# Shaping a nanobody interface against UPF0235 protein DRG63_11720

The surface that this nanobody covered on the bacterial UPF0235 protein DRG63_11720 had two parts. One was a helical face, where hydrophobic side chains lay between an acidic end and more polar and basic residues farther along. The other was a neighboring patch of strands and loops, reached by the nanobody's CDR3.

Target sequence: MGEGKHREAKIRVKVIPGASKNQIVGLEDGLVRIKIAAPPVKGKANKTLRDYLAKRLRVKKGDIEITSGEHSRVKTVSITGMDEEEVIQVMLRAISAQNKSIS

Starting nanobody: QVQLQESGGGLVQAGGSLRLSCAASGRTFNSAVNGWFRQAPGKEREFVAAISYRKGTTNYADSVKGRFTISRDNAKNTVYLQMNSLKPEDTAVYYCAAVNRGPFPGIEAYWGQGTQVTVSS

Modelled complex:
Amino acid sequence: MGEGKHREAKIRVKVIPGASKNQIVGLEDGLVRIKIAAPPVKGKANKTLRDYLAKRLRVKKGDIEITSGEHSRVKTVSITGMDEEEVIQVMLRAISAQNKSIS
Amino acid sequence: QVQLQESGGGLVQAGGSLRLSCAASGRTFNSAVNGWFRQAPGKEREFVAAISYRKGTTNYADSVKGRFTISRDNAKNTVYLQMNSLKPEDTAVYYCAAVNRGPFPGIEAYWGQGTQVTVSS
């Protein structure tokens, strides 16, 4: 059954551009903090953010939409095909997996 | 305000067990996801386990899978981490987390103050 297509989640993210790699680094102040390996240039960080989130969440890039804050470090992101609990689970696990390899 | 308080930490020998508790205080609290993280000295905070409220779906870090069990008592607004077969590498401050659905479009995260777990060899 194709039940995932009708679900939607929204999250607020804080983008930290110019990083050495893409990394979900924490949940603070109601935001998912994400380092993005792209310069802080119009459009490039947003494209990298969408690509990274699509890969991490295992959805299509078209399922990821920046619905507000396109030119701000703080953005609202909509994800089609997942509910909020599923997105939160992925975010929490991704923090550990990526941070663990760096320390 | 929502406050989280961990308890159940302590000193235990390798191979031993501990059960951590994380209680929400001040009001009824319906988290979307609850979790445990840990931080050893000189290391970054790392994910340990999480449980979803509605589905009860659990996830574990590979390093603890099969040894740790997360569970939730909804009536008490309390989350547990049963830690079995403890190793010295499990030594850390353990933090509970509660991630709530904000009204729009937010994810509200709350963190406890931490409880020390020390596993001697």
């Amino acid at each position: 059954m194709g039940e995932g297509k009708h679900r939607e989640a929204k999250i607020r993210v804080k983008v930290i551009p110019g990083a050495s790699k893409n990394q979900i680094v924490g949940l603070e102040d109601g935001l998912v903090r994400i380092k993005i390996a792209a310069p802080p240039v119009k459009g490039k960080a947003n494209k990298t953010l969408r690509d990274y989130l699509a890969k991490r969440l295992r959805v299509k890039k078209g399922d990821i939409e920046i619905t507000s804050g396109e030119h701000s470090r703080v953005k609202t992101v909509s994800i089609t095909g997942m509910d909020e609990e599923e997105v939160i689970q992925v975010m929490l696990r991704a923090i550990s997996a990526q941070n663990k390899s760096i320390s | 305000q929502v406050q989280l308080q961990e308890s159940g930490g302590g000193l235990v020998q390798a191979g031993g067990s501990l059960r951590l508790s994380c209680a929400a205080s001040g009001r009824t609290f319906n988290s979307a996801v609850n979790g445990w993280f840990r931080q050893a000295p000189g290391k970054e905070r790392e994910f340990v386990a999480a449980i979803s409220y509605r589905k009860g779906t659990t996830n574990y870090a590979d390093s603890v899978k099969g040894r740790f069990t997360i569970s939730r008592d909804n009536a008490k607004n309390t989350v547990y981490l049963q830690m079995n077969s403890l190793k010295p590498e499990d030594t850390a401050v353990y933090y509970c987390a509660a991630v709530n659905r904000g009204p729009f479009p937010g994810i509200e995260a709350y963190w406890g103050q931490g409880t020390q777990v020390t596993v001697s060899s």

All structures and effects on binding here were computed from a model's assessment of the interface, and none was measured. Residues are numbered sequentially along each chain, without an antibody numbering scheme. Each variant was made from and compared with the reference, meaning the best design up to that point, and all replacements were in the binder.

At the start, binder Val33, Phe37, Phe47 and Val99 gathered around target Leu92. Binder Arg54, Lys55 and Arg101 faced the target's acidic run from Asp83 to Glu86, while binder Pro105 and Ala109 rested on the strands.

## 1. Asn100Leu

Asn100Leu in CDR3 was computed to be neutral, so the starting design remained the reference. Neither side chain held a steady contact with the target, which suggests that leucine had no hydrophobic partner there. Elsewhere, binder Arg54 lost its salt bridge to target Asp83, and binder Pro105 left target Thr76.

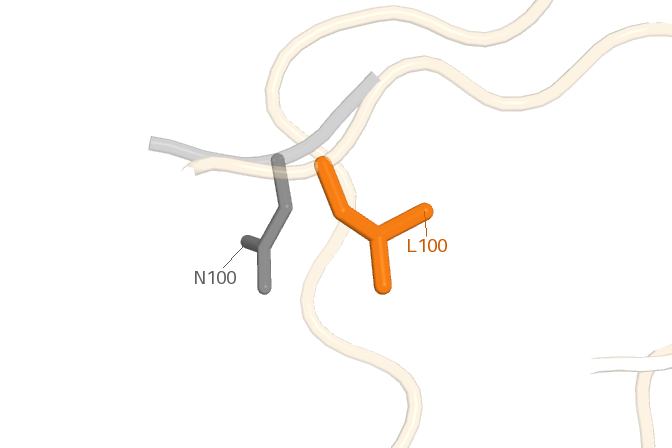
Binder Asn100Leu, with the old side chain gray and the new one orange; target residues, blue in close-ups, were too distant to be drawn here. The close-ups each come from a single predicted structure, whose polar contacts are dashed; the description keeps to bonds found in a majority of the models.

## 2. Ser52Tyr

Ser52Tyr in CDR2 was predicted to destabilize the complex severely. The serine had sat against target Glu85 and hydrogen-bonded to target Gln89. With tyrosine, the binder could not be placed reliably, so its new contacts were unknown. A ring may simply have been too large this close to the helix.

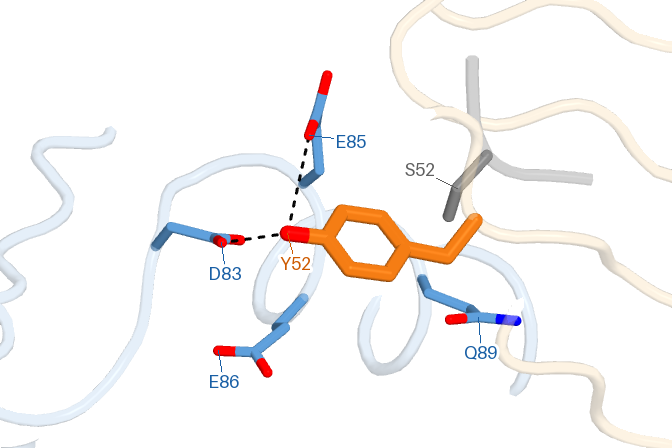
Binder Ser52Tyr beside target Asp83, Glu85, Glu86 and Gln89.

## 3. Ala50Trp and Thr57Tyr

Together, Ala50Trp and Thr57Tyr in CDR2 were computed to be highly unfavorable. Ala50 had only grazed target Gln89 and Leu92, and Thr57 had made a backbone hydrogen bond to that glutamine. No dependable arrangement of the complex emerged. Crowding was a plausible cause, but neither replacement could be blamed individually.

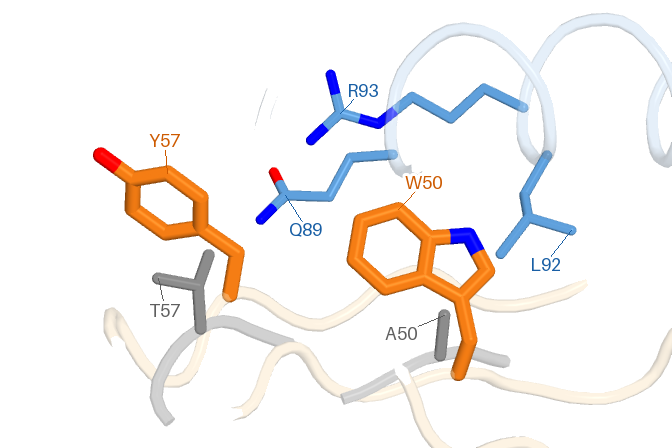
Binder Ala50Trp and Thr57Tyr with target Gln89, Leu92 and Arg93.

## 4. Arg54Ile

Arg54Ile in CDR2 left predicted stability about the same and was not kept. Isoleucine gave up the salt bridge to target Asp83 but retained the packing and backbone hydrogen bond with target Glu85. Binder Lys55 gained its own backbone bond to that glutamate. Main-chain bonds need no particular side chain, which may explain the tolerance.

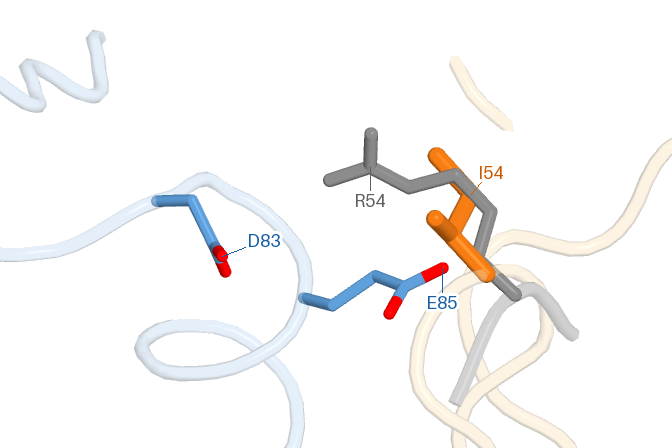
Binder Arg54Ile near target Asp83 and Glu85.

## 5. Pro105Ala and Ala109Leu

The CDR3 pair Pro105Ala and Ala109Leu was predicted to stabilize the complex, and this variant became the reference. Pro105 had rested on target Lys10, Arg12 and Thr76. Alanine kept the lysine contact and formed a backbone-to-backbone hydrogen bond with target Arg12, while Leu109 lay against target Leu27, as its predecessor had.

Binder Ile107 also gained a main-chain bond with target Gly30, and binder Phe37 and Val99 picked up target Ser96 and Leu27, respectively. CDR2 lost polar links to target Asp83, Glu86 and Gln89. Proline restricts the backbone and lacks an amide hydrogen, so removing it may have helped CDR3 pair with the strand, although the larger leucine could also have contributed.

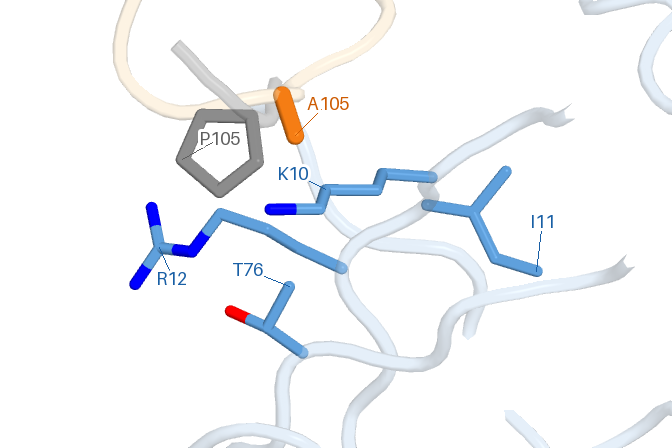
Binder Pro105Ala with target Lys10, Ile11, Arg12 and Thr76.

## 6. Val33Tyr and Phe104Trp

Combining Val33Tyr in CDR1 with Phe104Trp in CDR3 was computed to be strongly unfavorable. Tyrosine kept valine's contacts with target Glu85, Ile88 and Gln89, reached target Leu92 and hydrogen-bonded to the glutamate's backbone. Either ring at position 104 only brushed target Arg12. However, binder Thr57 lost its bond to target Gln89, and binder Val99 left target Leu27. Added bulk may have displaced these neighbors, though this variant did not separate the two replacements.

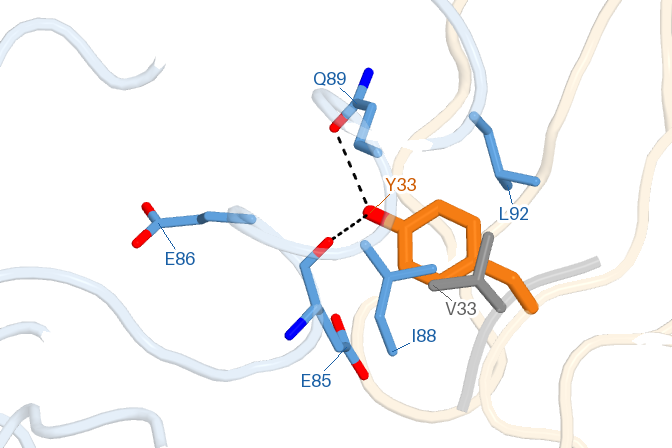
Binder Val33Tyr among target Glu85, Glu86, Ile88, Gln89 and Leu92.

## 7. Ala50Tyr

For Ala50Tyr, the prediction was a large destabilization. Alanine had scarcely reached target Gln89, whereas tyrosine pressed against both it and target Arg93. Binder Phe47, Thr57 and Tyr60 lost their backbone hydrogen bonds to target Ser96, Gln89 and Arg93, respectively. The ring probably acted as a wedge between the nanobody and the helix.

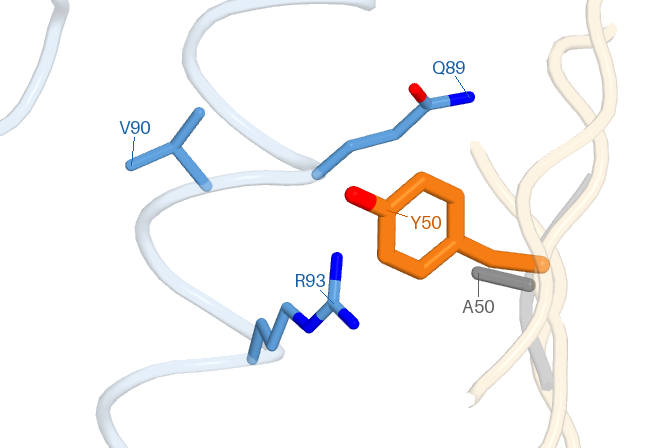
Binder Ala50Tyr beside target Gln89, Val90 and Arg93.

## 8. Val33Tyr and Arg101Lys

Val33Tyr, this time with Arg101Lys in CDR3, was predicted to destabilize the complex greatly. Tyrosine traded contact with target Glu85 for target Leu92 and hydrogen-bonded to target Gln89. Lysine retained arginine's salt bridge to target Glu84 but not the one to Glu85, and binder Phe37 left target Ser96. The tyrosine shared with variant 6 was a suspect, but the lost salt bridge could not yet be excluded.

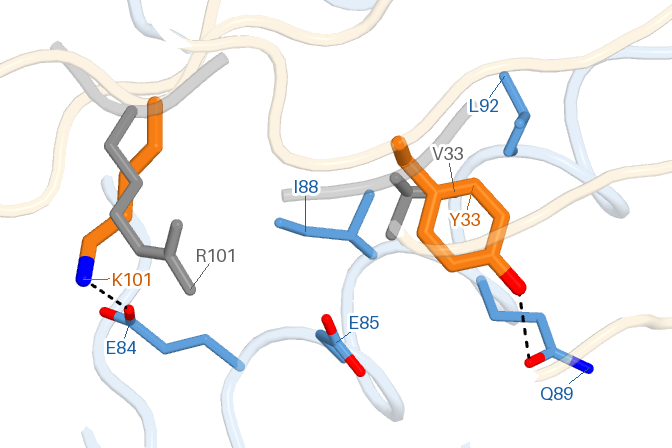
Binder Val33Tyr and Arg101Lys with target Glu84, Glu85, Ile88, Gln89 and Leu92.

## 9. Arg54Ser

Arg54Ser made no appreciable computed difference, and the reference stood. Serine preserved the backbone bond to target Glu85 and replaced arginine's packing there with another hydrogen bond. Binder Ser52 regained its bond to target Gln89, while binder Lys55 lost its salt bridge to target Asp83. As with isoleucine, the backbone contact seemed to matter more than the side chain.

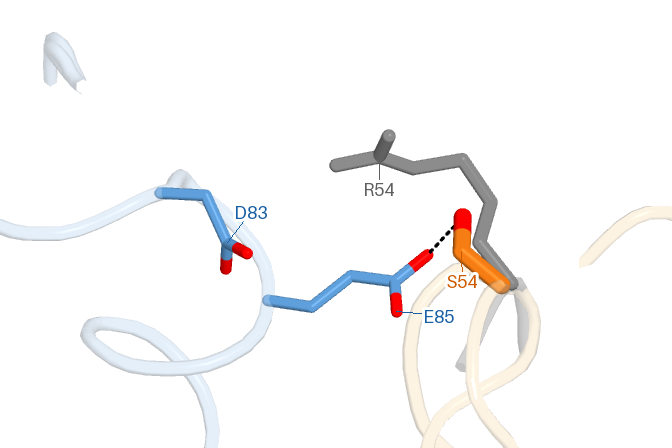
Binder Arg54Ser near target Asp83 and Glu85.

## 10. Val33Ile

Val33Ile was computed to be unfavorable. Both side chains lay against target Glu85, Ile88 and Gln89, so the contacts did not explain the result. One possibility was that valine already filled the space, leaving little room for even one more carbon.

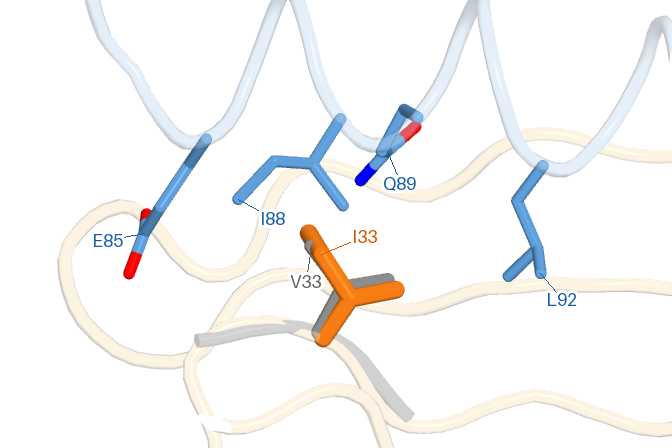
Binder Val33Ile with target Glu85, Ile88, Gln89 and Leu92.

## 11. Arg101Lys

On its own, Arg101Lys was predicted to be roughly neutral and was not adopted. Lysine maintained the packing and salt bridge with target Glu84 while losing the bridge to target Glu85. Pairing with one glutamate appeared sufficient, which pointed to Val33Tyr as the main liability in variant 8.

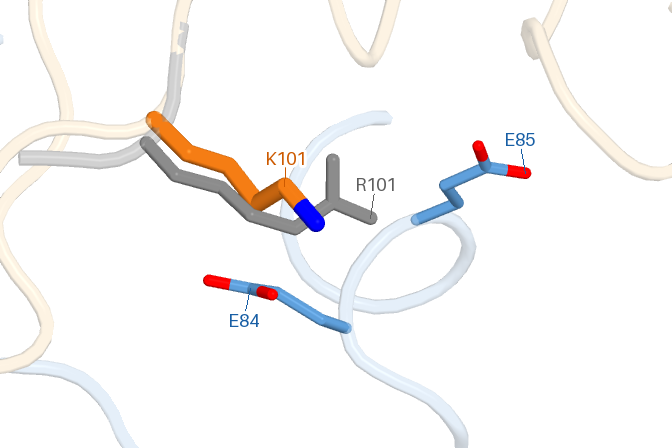
Binder Arg101Lys beside target Glu84 and Glu85.

## 12. Asn59His

With Asn59His in CDR2, computed stability hardly moved, and the reference was retained. Histidine preserved asparagine's hydrogen bond to target Arg93, leaned on that residue and added a bond to target Gln89. Binder Lys55 regained a salt bridge to target Glu86, but binder Tyr60 lost its backbone bond to target Arg93. The gains and the loss may have canceled.

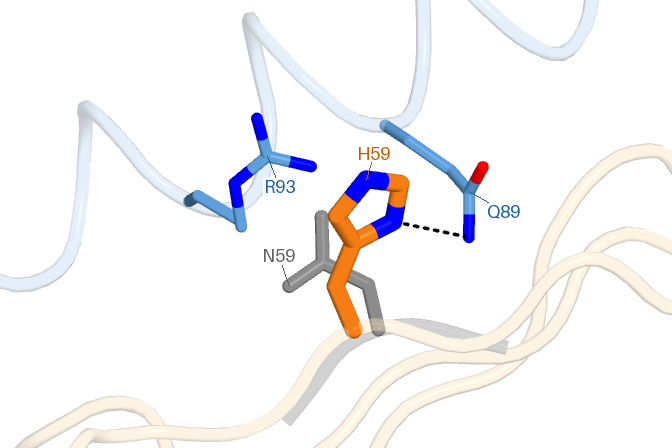
Binder Asn59His with target Gln89 and Arg93.

## 13. Val33Leu

Val33Leu was predicted to destabilize the complex. Leucine still met target Ile88 and Gln89 but exchanged target Glu85 for Leu92. A restored salt bridge from binder Lys55 to target Glu86 did not compensate. Every larger residue tried at position 33 had accompanied a poorer prediction, suggesting a site sized for valine.

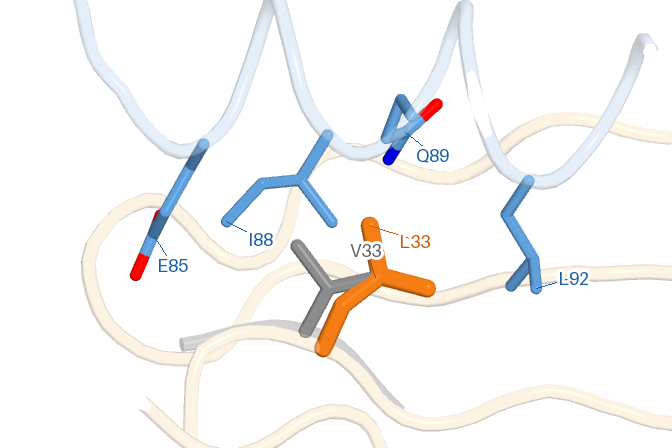
Binder Val33Leu among target Glu85, Ile88, Gln89 and Leu92.

## 14. Ala32Gly and Ser52Tyr

Pairing Ala32Gly in CDR1 with Ser52Tyr was computed to be very unfavorable. Binder Ala32 had lightly touched target Glu85 and Ile88, and Ser52 had rested on the same glutamate. The new complex was too uncertain for contacts to be read. Since Ser52Tyr alone had behaved similarly, trimming position 32 apparently offered no rescue.

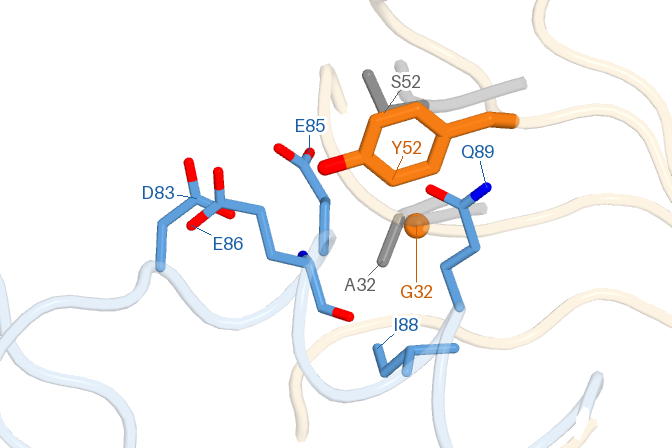
Binder Ala32Gly and Ser52Tyr with target Asp83, Glu85, Glu86, Ile88 and Gln89.

## 15. Val99Glu

Val99Glu in CDR3 brought a large predicted destabilization. Valine had nestled among target Leu27, Ile88 and Leu92. Glutamate kept only the isoleucine contact and brought its negative charge near target Glu84. Lost hydrophobic packing and charge repulsion probably outweighed the new contacts of binder Ala32 and Phe47 along the helix.

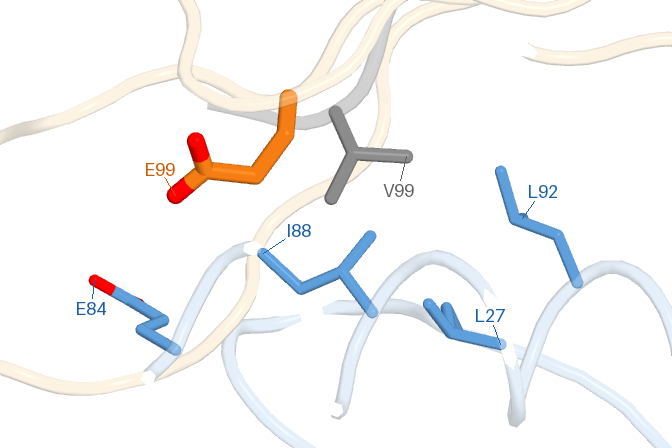
Binder Val99Glu with target Leu27, Glu84, Ile88 and Leu92.

## 16. Ile107His

Ile107His in CDR3 was computed to be favorable and was carried into the reference. Isoleucine had touched target Leu27, Val32 and Ile88. Histidine instead lay against target Ile11, Glu84 and Ile88, hydrogen-bonded to the glutamate and preserved the main-chain bond with target Gly30. Its ring can both pack and donate a hydrogen bond, which likely suited this border between hydrophobic and acidic surface.

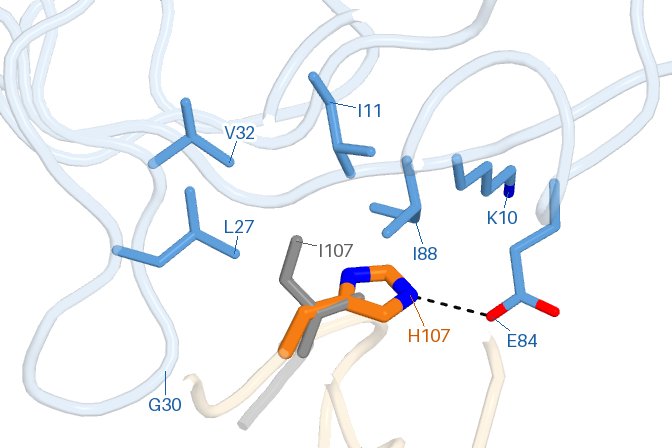
Binder Ile107His amid target Ile11, Leu27, Gly30, Val32, Glu84 and Ile88.

## 17. Gly106Arg

The adjacent replacement Gly106Arg was predicted to stabilize the complex, giving a new reference. Glycine had made only glancing contact with target Arg12 and Gly30, whereas arginine settled against both. Binder Arg45 and Leu109 lost contact with target Ile102 and Leu92, respectively. The two arginines put like charges close together, but the added packing may have outweighed that cost. Replacing glycine could also have steadied the loop.

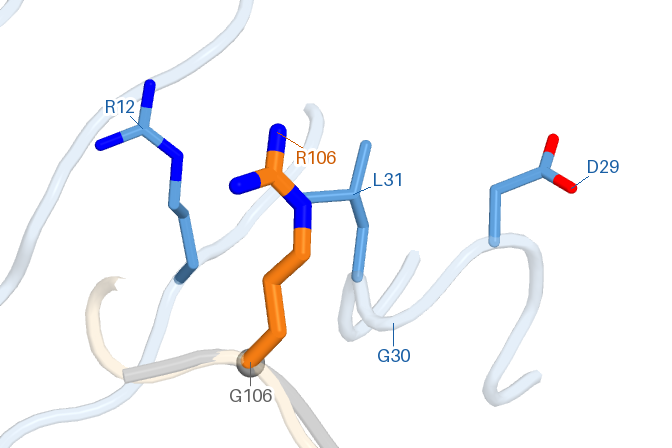
Binder Gly106Arg beside target Arg12, Asp29, Gly30 and Leu31.

## 18. His107Tyr and Leu109Ala

His107Tyr with Leu109Ala was computed to be unfavorable. Tyrosine reproduced histidine's contacts, including the bonds to target Gly30 and Glu84, and alanine still touched target Leu27. The contacts therefore offered no explanation, and either the larger ring or the smaller side chain at 109 could have been responsible.

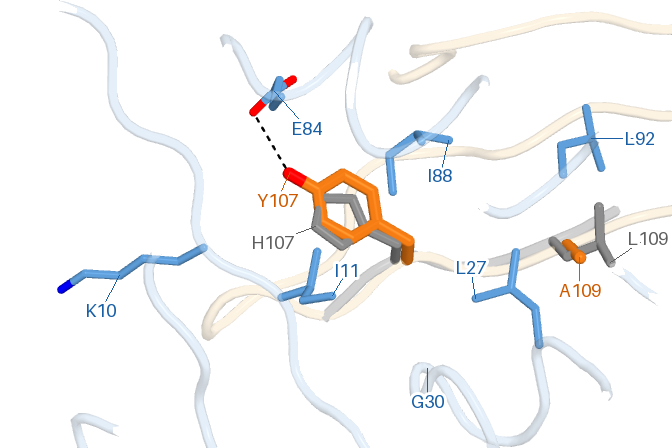
Binder His107Tyr and Leu109Ala with target Ile11, Leu27, Gly30, Glu84 and Ile88.

## 19. Arg54His and Leu109Ile

Arg54His and Leu109Ile together left the prediction essentially unchanged, and neither was kept. In this reference, Arg54 had formed salt bridges to target Glu84 and Glu85. Histidine lost both, but kept the packing and backbone bond with the latter and added a hydrogen bond to it. Isoleucine took over leucine's contact with target Leu27, and binder Phe47 gained one with target Leu92. Charge at position 54 again appeared dispensable.

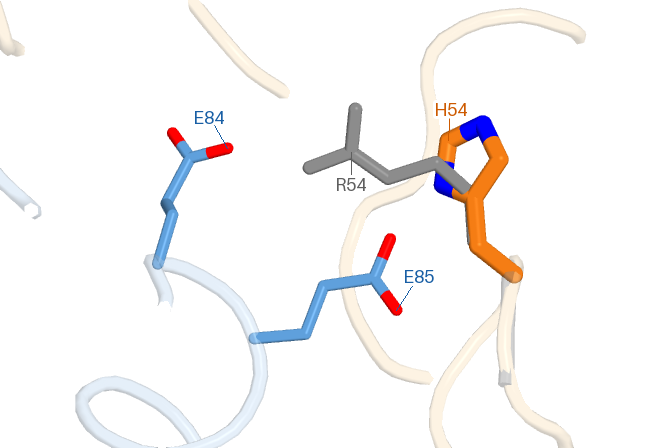
Binder Arg54His near target Glu84 and Glu85.

## What the target wants from a binder

The best design was variant 17, which carried Pro105Ala, Gly106Arg, Ile107His and Ala109Leu, all in CDR3. It was computed to be far more favorable than the start, and its interface was predicted with confidence.

Final nanobody: QVQLQESGGGLVQAGGSLRLSCAASGRTFNSAVNGWFRQAPGKEREFVAAISYRKGTTNYADSVKGRFTISRDNAKNTVYLQMNSLKPEDTAVYYCAAVNRGPFARHELYWGQGTQVTVSS

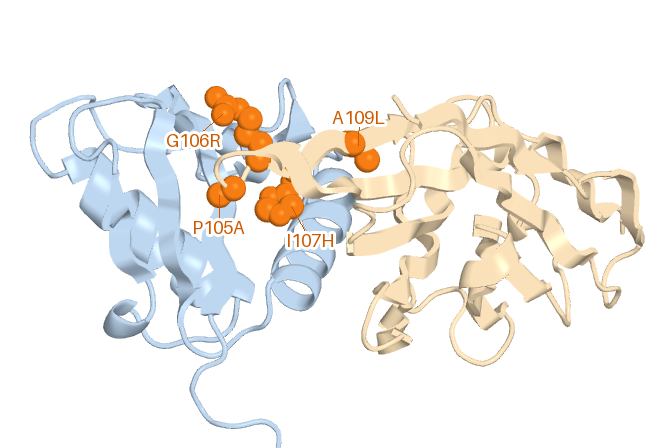
The whole final complex, with the target pale blue, the binder pale orange and the side chains that differ from the start as orange spheres.

Along the strands and loop, the predictions favored a CDR3 whose backbone bonded to target Arg12 and Gly30. This came with alanine at binder position 105 and leucine at 109, introduced together, with the leucine resting on target Leu27. Arginine at 106 supplied further packing, and histidine at 107 combined packing with a hydrogen bond to target Glu84.

On the helix, the predictions favored compact hydrophobic side chains at binder positions 33 and 99, around target Ile88, and small residues at 50 and 52. Binder Phe37 and Phe47 covered the stretch from target Leu92 to Ser96, supported by backbone bonds from binder Thr57 and Tyr60. Either arginine or lysine at binder position 101 served target Glu84, while position 54 accepted varied side chains, all of which kept the backbone bond to target Glu85.

The predictions argued against aromatic bulk at binder positions 50 and 52, side chains larger than valine at 33, and a negative charge at 99. Near the helix, they favored preserving the close fit over adding bulk to gain contacts.